Target, a cupin type-1 domain-containing protein from fabids: MIWFYGAVTCASLHVGEIRPGKLRGNHRHHDCNETFVIWGAATKFRLENNEVADNGYAEVTIGKDEVAVAASPSHKAHALINVDPIRSTFIIGCQDSVISYNASSSDFNVWKDL
Starting binder, a nanobody: QVQLVESGGGLVQAGGSLRLSCAASGRTSSLLSMAWFRQAPGKEREFVAAVTLAGSTEYADSVKGRFTISRDNAKNTVFLQMNSLKPEDTAVYYCAASHIVTRRFLPERFAYWGQGTQVTVSS

This is the structural model for those sequences.
Amino acid sequence: MIWFYGAVTCASLHVGEIRPGKLRGNHRHHDCNETFVIWGAATKFRLENNEVADNGYAEVTIGKDEVAVAASPSHKAHALINVDPIRSTFIIGCQDSVISYNASSSDFNVWKDL
Amino acid sequence: QVQLVESGGGLVQAGGSLRLSCAASGRTSSLLSMAWFRQAPGKEREFVAAVTLAGSTEYADSVKGRFTISRDNAKNTVFLQMNSLKPEDTAVYYCAASHIVTRRFLPERFAYWGQGTQVTVSS
Repeated sequence: MIWFYGAVTCASLHVGEIRPGKLRGNHRHHDCNETFVIWGAATKFRLENNEVADNGYAEVTIGKDEVAVAASPSHKAHALINVDPIRSTFIIGCQDSVISYNASSSDFNVWKDL
Repeated sequence: QVQLVESGGGLVQAGGSLRLSCAASGRTSSLLSMAWFRQAPGKEREFVAAVTLAGSTEYADSVKGRFTISRDNAKNTVFLQMNSLKPEDTAVYYCAASHIVTRRFLPERFAYWGQGTQVTVSS
């Protein structure tokens, strides 16, 4: 049995593929927390953090041979960025509430460099 | 904002025990893992023990059987019970927390750090 860390409440589940050089996210949800299981390719997880990072975010690189669980709390922007030249990143994502994809519940295109 | 505050360090003779505490405050609900690291003078910060929100634990080989990590989720507090202490355990002990869980507890994967508490084990 593969041991995964973390605990999740999941009201909405999604599965995704991020092709080489592409990204998912670059947005902030105001009404839910989101948890990802991430594997398959070298992938950066970027999370907004205005208190500890000069540019307002931190990044962690997950290696192509790793499986990671990552949490993006409400009101913090996140992105998953496939930095692998060949392999796809796969995700299973859970949101702990059903969200509305309107301007009042989410901010989009948060980071201009992405 | 997440803040981590360590306590419980001090001077103890070899063979003794200490219990470290780390209180987390602020927006702590998404902290998937909390860990203890230590740094001796002239050495790099090294992993000691970690506990996940779900209660899973991991230990460095050098402390297995002597140290026990535990987490009180209601109080957002992590503890490190250190028994059978050795002079080699002398270090500053840091509490850390992360939004990420992997099988490898590398310092760069932890977003939040306490200020550290000194543990000195005399012969």

Residues are numbered sequentially along each chain as shown. Structures and binding effects alike are computed by structure prediction; none is measured.

The site on the target combines a greasy strand surface with more polar loops. In the starting pose, the binder's CDR3 runs beside the target strand Ala68 to Ala71, pairing backbone to backbone through His99 with target Ala71 and through Val101 with target Val69. Binder Ile100 sits against target Phe45, Val60 and Ala70, and binder Leu32 covers target Val69 to Ala71. Binder Arg109 forms a salt bridge with target Glu66 and hydrogen-bonds to the backbone of target Thr61. At the edge, binder Arg27 hydrogen-bonds to target Ser74, binder Ser30 touches target Pro73, binder Gln1 touches target Glu51, and binder Leu53 in CDR2 meets target Ala7.

Each candidate below is compared with the running best, and replaces it only if it is expected to bind more strongly.

Candidate 1: I100D, F105R, R109K

These three CDR3 swaps together are expected to reduce affinity greatly. In the running best, Ile100 fills a greasy patch and Arg109 holds target Glu66, while Phe105 has no steady contact. The model cannot place the variant with confidence, so its new contacts are unreadable. A charged aspartate probably suits the patch around target Phe45 and Val60 poorly, though the three effects cannot be separated.

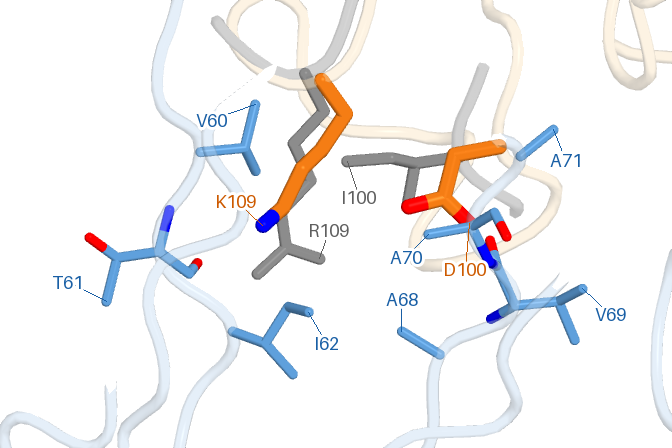
I100D and R109K, laid onto the earlier design's pose, near target Val60, Thr61 and Val69, with old side chains gray, new ones orange and target residues blue. Throughout, dashed lines are the polar contacts of just the one model drawn; only those that persist from model to model count as bonds in the text.

Candidate 2: V101P, R104D

This pair is expected to make a much weaker binder. Val101 pairs with the backbone of target Val69, and Arg104 only grazes target Glu66. No reliable pose emerges for the variant. Proline lacks the backbone hydrogen that such pairing can use, and aspartate brings a negative charge near an acidic residue; either may contribute.

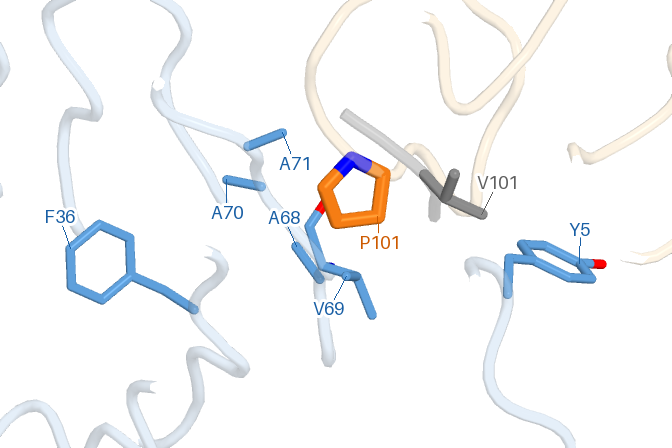
V101P, laid onto the earlier design's pose, beside target Ala68, Val69 and Ala70.

Candidate 3: A54G

Affinity is expected to stay about the same with this single CDR2 swap, and the running best is kept. Ala54 makes only marginal contact with target Gly6, and Gly54 makes equally marginal contact with target Phe4. Removing one methyl group here probably costs little because little rests on it.

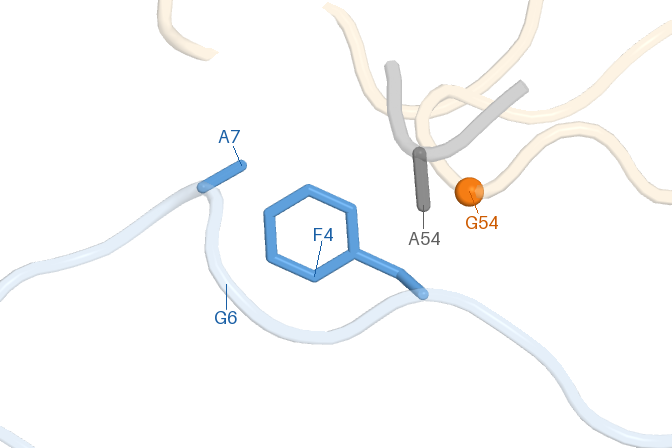
A54G near target Phe4, Gly6 and Ala7.

Candidate 4: R109K

Made alone, this swap is expected to reduce affinity. The contacts do not show why: Lys109 still lies against target Val60, hydrogen-bonds to the backbone of target Thr61 and bridges to target Glu66, and binder Leu53 even gains target Tyr5. Lysine keeps the positive charge but has fewer polar groups than arginine, which may make it a poorer fit.

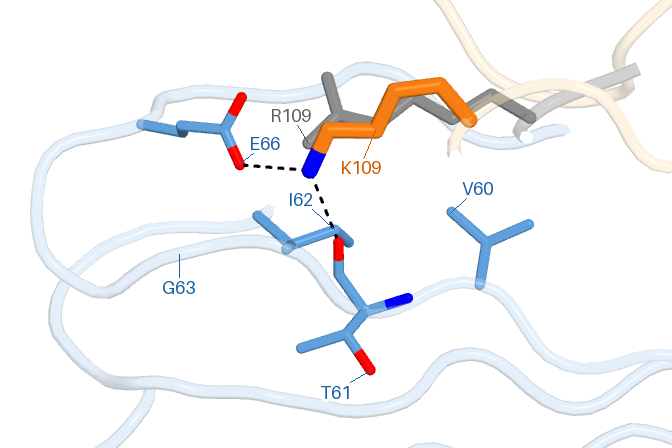
R109K near target Val60, Thr61 and Glu66.

Candidate 5: T52S, L53W, H99Y

With two swaps in CDR2 and one in CDR3, this candidate is expected to be a stronger binder, and it becomes the running best. Trp53 reaches target Gly6, Val8 and Val69 and hydrogen-bonds to the backbone of target Ala7, where Leu53 only touched Ala7. Tyr99 keeps the contacts of His99 with target Leu47, Ala71 and Pro73, and residue 52 touches nothing steadily before or after. Binder Arg104 now rests on target Glu66. The larger aromatic surface of Trp53 is a plausible source of the gain, but the swaps are not tested apart.

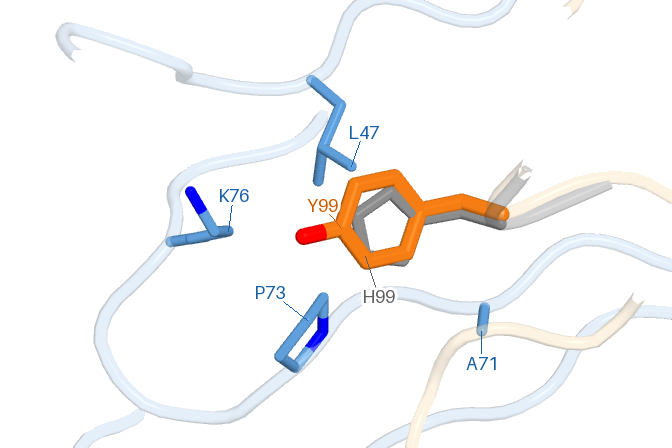
H99Y near target Leu47, Ala71 and Pro73.

Candidate 6: W53R, Y99N

Much weaker binding is expected from this pair. Arg53 touches target Tyr5 but gives up the contacts of Trp53 with target Gly6, Val8 and Val69 and its hydrogen bond to Ala7. Asn99 keeps the backbone pairing with target Ala71 and the contact with Leu47, but loses Pro73. Both swaps replace an aromatic ring with a polar chain, which likely suits these surfaces less well.

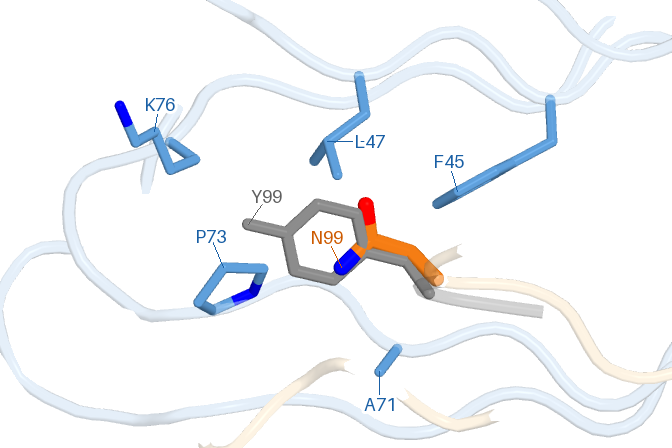
Y99N near target Leu47, Ala71 and Pro73.

Candidate 7: L32F, R103K

This candidate, too, is expected to bind far more weakly. Phe32 loses the hold Leu32 has on target Val69, Ala70 and Ala71, and Lys103 leaves target Phe4 for a marginal touch on Ile2. Binder Arg27 also drops its hydrogen bonds to target Ser74, while a few new contacts form around CDR1. The bulkier phenylalanine may not fit where leucine does, but the share of each swap is unknown.

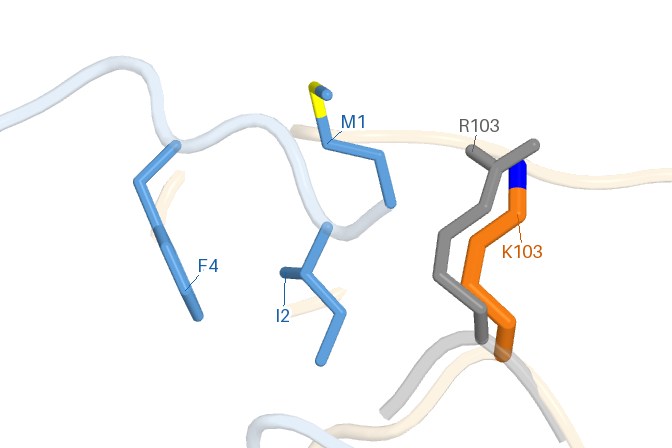
R103K near target Met1, Ile2 and Phe4.

Candidate 8: R103G, E108F

These two CDR3 swaps are expected to reduce affinity greatly. Arg103 lies along target Phe4; Gly103, with no side chain, scarcely reaches it. Phe108 makes only marginal contact with target Glu59 and Val60, much as Glu108 does with Val60. Small gains by binder Arg27, Tyr99 and Ile100 do not offset the change. The loss at Phe4 fits the result, but may not be all of it.

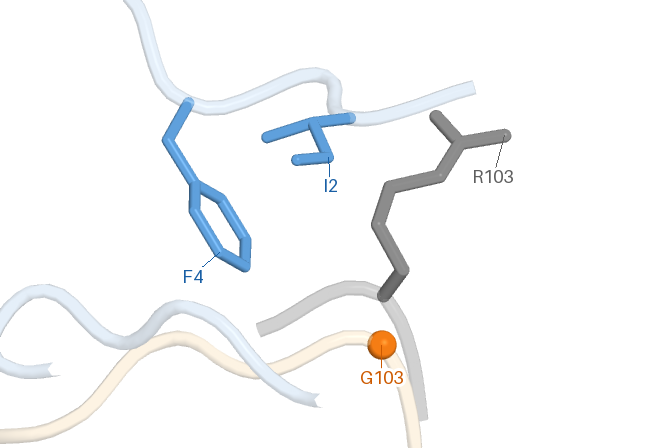
R103G near target Ile2 and Phe4.

Candidate 9: S30N, R103W, E108L

The expected result of this trio is a much weaker binder, despite some new contacts. Trp103 keeps target Phe4 and adds target Val67, including a backbone pairing. Against that, Asn30 has a looser hold on target Pro73 than Ser30, Leu108 has no steady contact, binder Ile100 loses target Phe45, and binder Arg104 loses target Glu66. The bulk of Trp103 may shift its neighbors, but the contacts do not settle the cause.

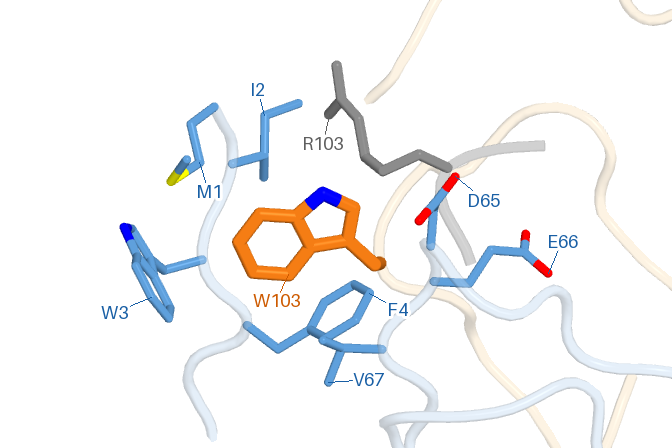
R103W near target Phe4, Glu66 and Val67, with the old binder laid onto the new pose.

Candidate 10: Y99W, T102R, R104Y

Affinity is expected to fall sharply with this CDR3 trio. In the running best, Tyr99 sits on target Leu47 and Pro73, Thr102 on target Ala68, and Arg104 on target Glu66. The variant has no dependable pose, so no new contacts can be described. Tyrosine at 104 removes a positive charge facing an acid, one plausible cost among three swaps.

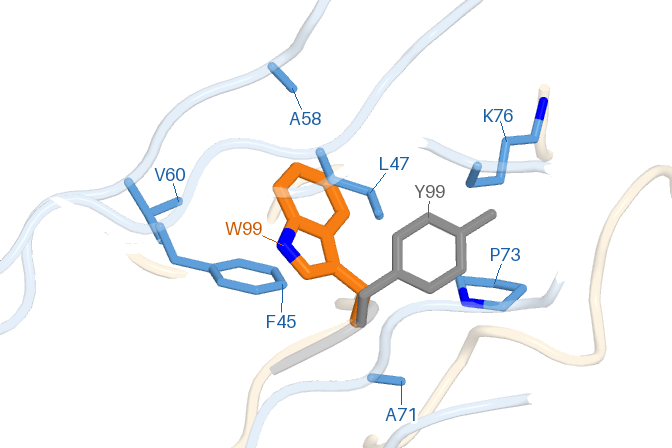
Y99W near target Leu47, Ala71 and Pro73.

Candidate 11: A54G

The swap from candidate 3 returns, now beside Trp53 instead of Leu53. This time it is expected to enhance affinity, and it is carried forward. Gly54 itself only grazes target Tyr5 and Gly6, as Ala54 does, but neighboring Trp53 gains contact with target Tyr5. The smaller glycine may give the tryptophan more room, which would explain why the same swap is neutral beside leucine.

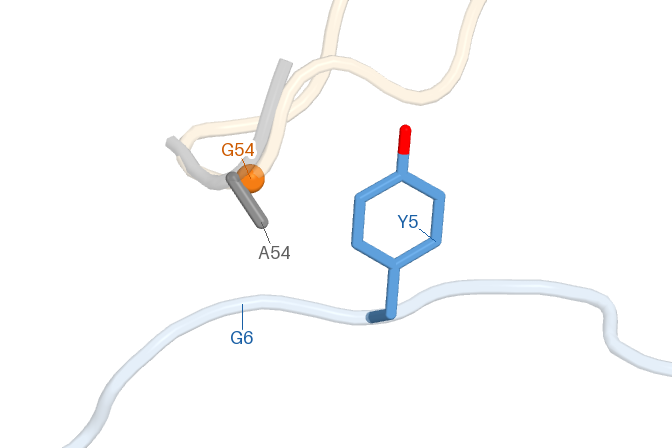
A54G near target Tyr5 and Gly6.

Candidate 12: G55D

One residue along, this single swap is expected to make a weaker binder. Gly55 brushes target Tyr5, and Asp55 has no steady contact. Binder Trp53 and Tyr99 each gain a contact with target alanines, but binder Arg103 leaves target Trp3 and Arg104 leaves target Glu66. Aspartate adds size and charge without finding a partner, a likely reason for the loss.

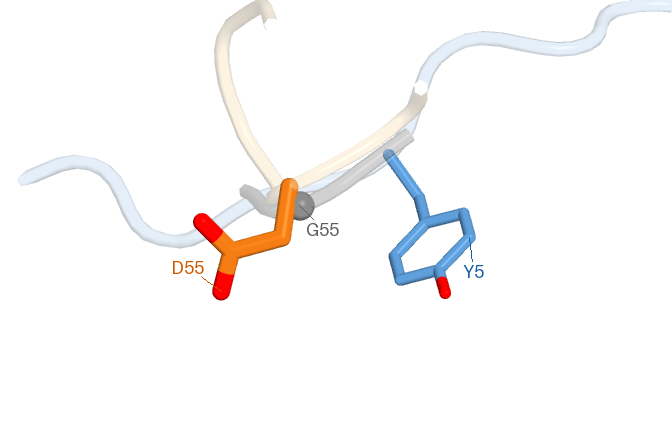
G55D near target Tyr5.

Candidate 13: T102S, L106P

This CDR3 pair is expected to enhance affinity and becomes the running best. Ser102 keeps the contact of Thr102 with target Ala68 and adds a hydrogen bond to target Glu66. Position 106 has no steady contact as either leucine or proline. Elsewhere, binder Gly54 pairs with the backbone of target Tyr5, and Val101 settles on target Val69. The new polar contact with Glu66 is a reasonable explanation, but a contribution from Pro106 cannot be excluded.

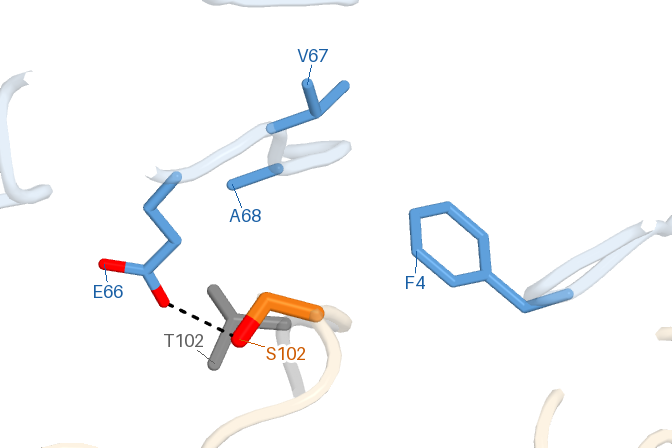
T102S near target Phe4, Glu66 and Ala68.

Candidate 14: S30E, S102Y

A much weaker binder is expected here. Glu30 still touches target Pro73, and Tyr102 still touches target Glu66 and Ala68, but the hydrogen bond from Ser102 to Glu66 is gone. Binder Gln1, Ser56 and Tyr99 also lose contacts with target Glu51, Phe4 and Pro73, respectively. Tyrosine is much larger than serine and may crowd this spot; how much Glu30 matters is unclear.

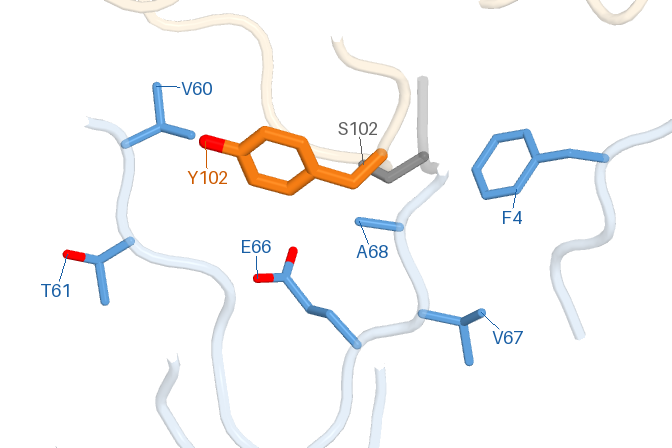
S102Y near target Phe4, Glu66 and Ala68.

Candidate 15: W53R, S56V, Y99N

Adding S56V to the two swaps of candidate 6 still gives an expected large drop in affinity. Arg53 barely meets target Tyr5 and loses Gly6 and the hydrogen bond to Ala7. Val56 moves from target Phe4 and Tyr5 to Trp3, and Asn99 again loses Pro73. Losing two aromatic side chains is the likeliest common cost, though no swap is isolated.

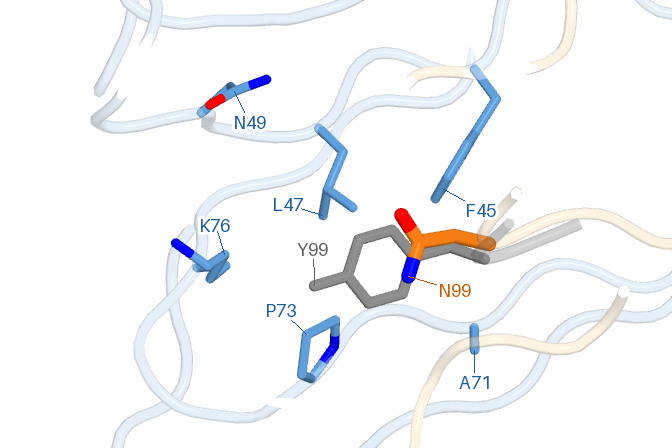
Y99N near target Leu47, Ala71 and Pro73.

Candidate 16: S52L, I100Y

Together these swaps are expected to reduce affinity greatly. Ser52, now hydrogen-bonded to the backbone of target Tyr5, gives way to Leu52, which rests on target Phe4 instead. Tyr100 keeps target Val60 and gains Ile62 and Ala68, but leaves Phe45 and Ala70. Leucine cannot replace the serine's side-chain hydrogen bond, and tyrosine may be too large for isoleucine's place.

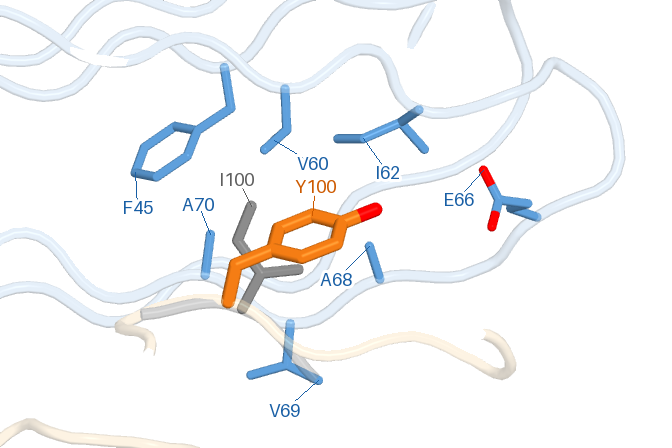
I100Y near target Phe45, Val60, Ile62 and Ala70.

Candidate 17: S56Q, R109I

This pair is expected to bind more weakly than the running best. Gln56 keeps target Phe4 and Tyr5 and adds a hydrogen bond to the backbone of Tyr5. Ile109 keeps only target Val60, losing the salt bridge to Glu66 and the hydrogen bond to Thr61. An uncharged side chain cannot pair with the acid, which probably outweighs the gain at position 56.

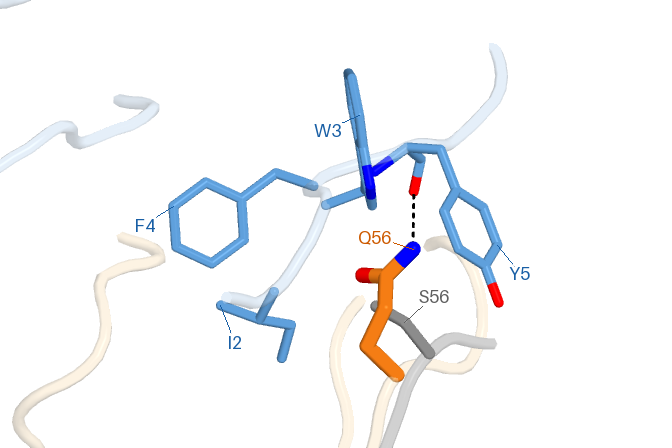
S56Q near target Trp3, Phe4 and Tyr5.

The best design overall

The running best after candidate 13 stands as the final design. It carries T52S, L53W, A54G, H99Y, T102S and L106P, and is expected to be a much stronger binder than the starting nanobody: QVQLVESGGGLVQAGGSLRLSCAASGRTSSLLSMAWFRQAPGKEREFVAAVSWGGSTEYADSVKGRFTISRDNAKNTVFLQMNSLKPEDTAVYYCAASYIVSRRFPPERFAYWGQGTQVTVSS

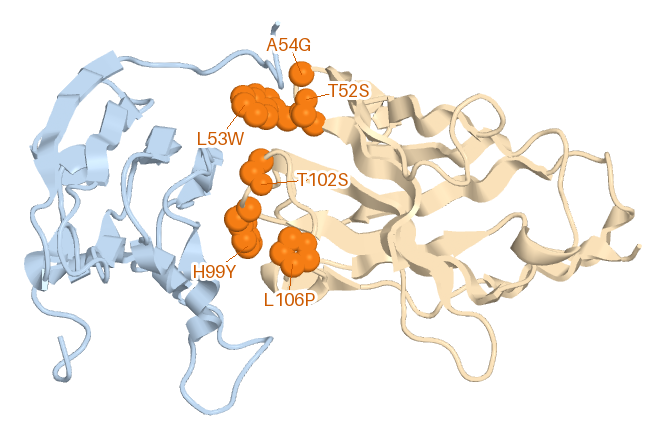
The whole final complex, target pale blue and binder pale orange, with side chains that differ from the start as orange spheres.

What this target wants from a binder

The predictions favor a CDR3 that pairs with the target strand at Val69 and Ala71 and sets a medium-sized greasy side chain, Ile100, against Phe45, Val60 and Ala70. Aspartate and tyrosine at 100 both appear in much weaker candidates, though never alone. Leu32 is favored over phenylalanine with similar doubt.

Target Glu66 calls for positive charge and small polar groups. Arg109 is the best supported choice, since lysine is expected to be weaker even by itself. Arg104 also bridges to this acid in the final pose, and Ser102 hydrogen-bonds to it; larger residues at 102 appear only in losing combinations. Arg103 lies on target Trp3 and Phe4, and lysine, glycine and tryptophan there all accompany large losses, always with other swaps.

On the target's first loop, Trp53 offers broad aromatic contact beside a small Gly54, while Ser52 hydrogen-bonds to the backbone of Tyr5. Gly55 is best left alone, as aspartate by itself is expected to weaken binding. Tyr99 suits target Leu47 and Pro73 better than asparagine appears to, although that swap is always paired with W53R.

The main things to avoid are acidic or oversized residues within CDR3, loss of the arginines facing Glu66, and polar replacements for the aromatic side chains at 53 and 99. A new contact is no guarantee: several candidates gain some and are still expected to bind less well.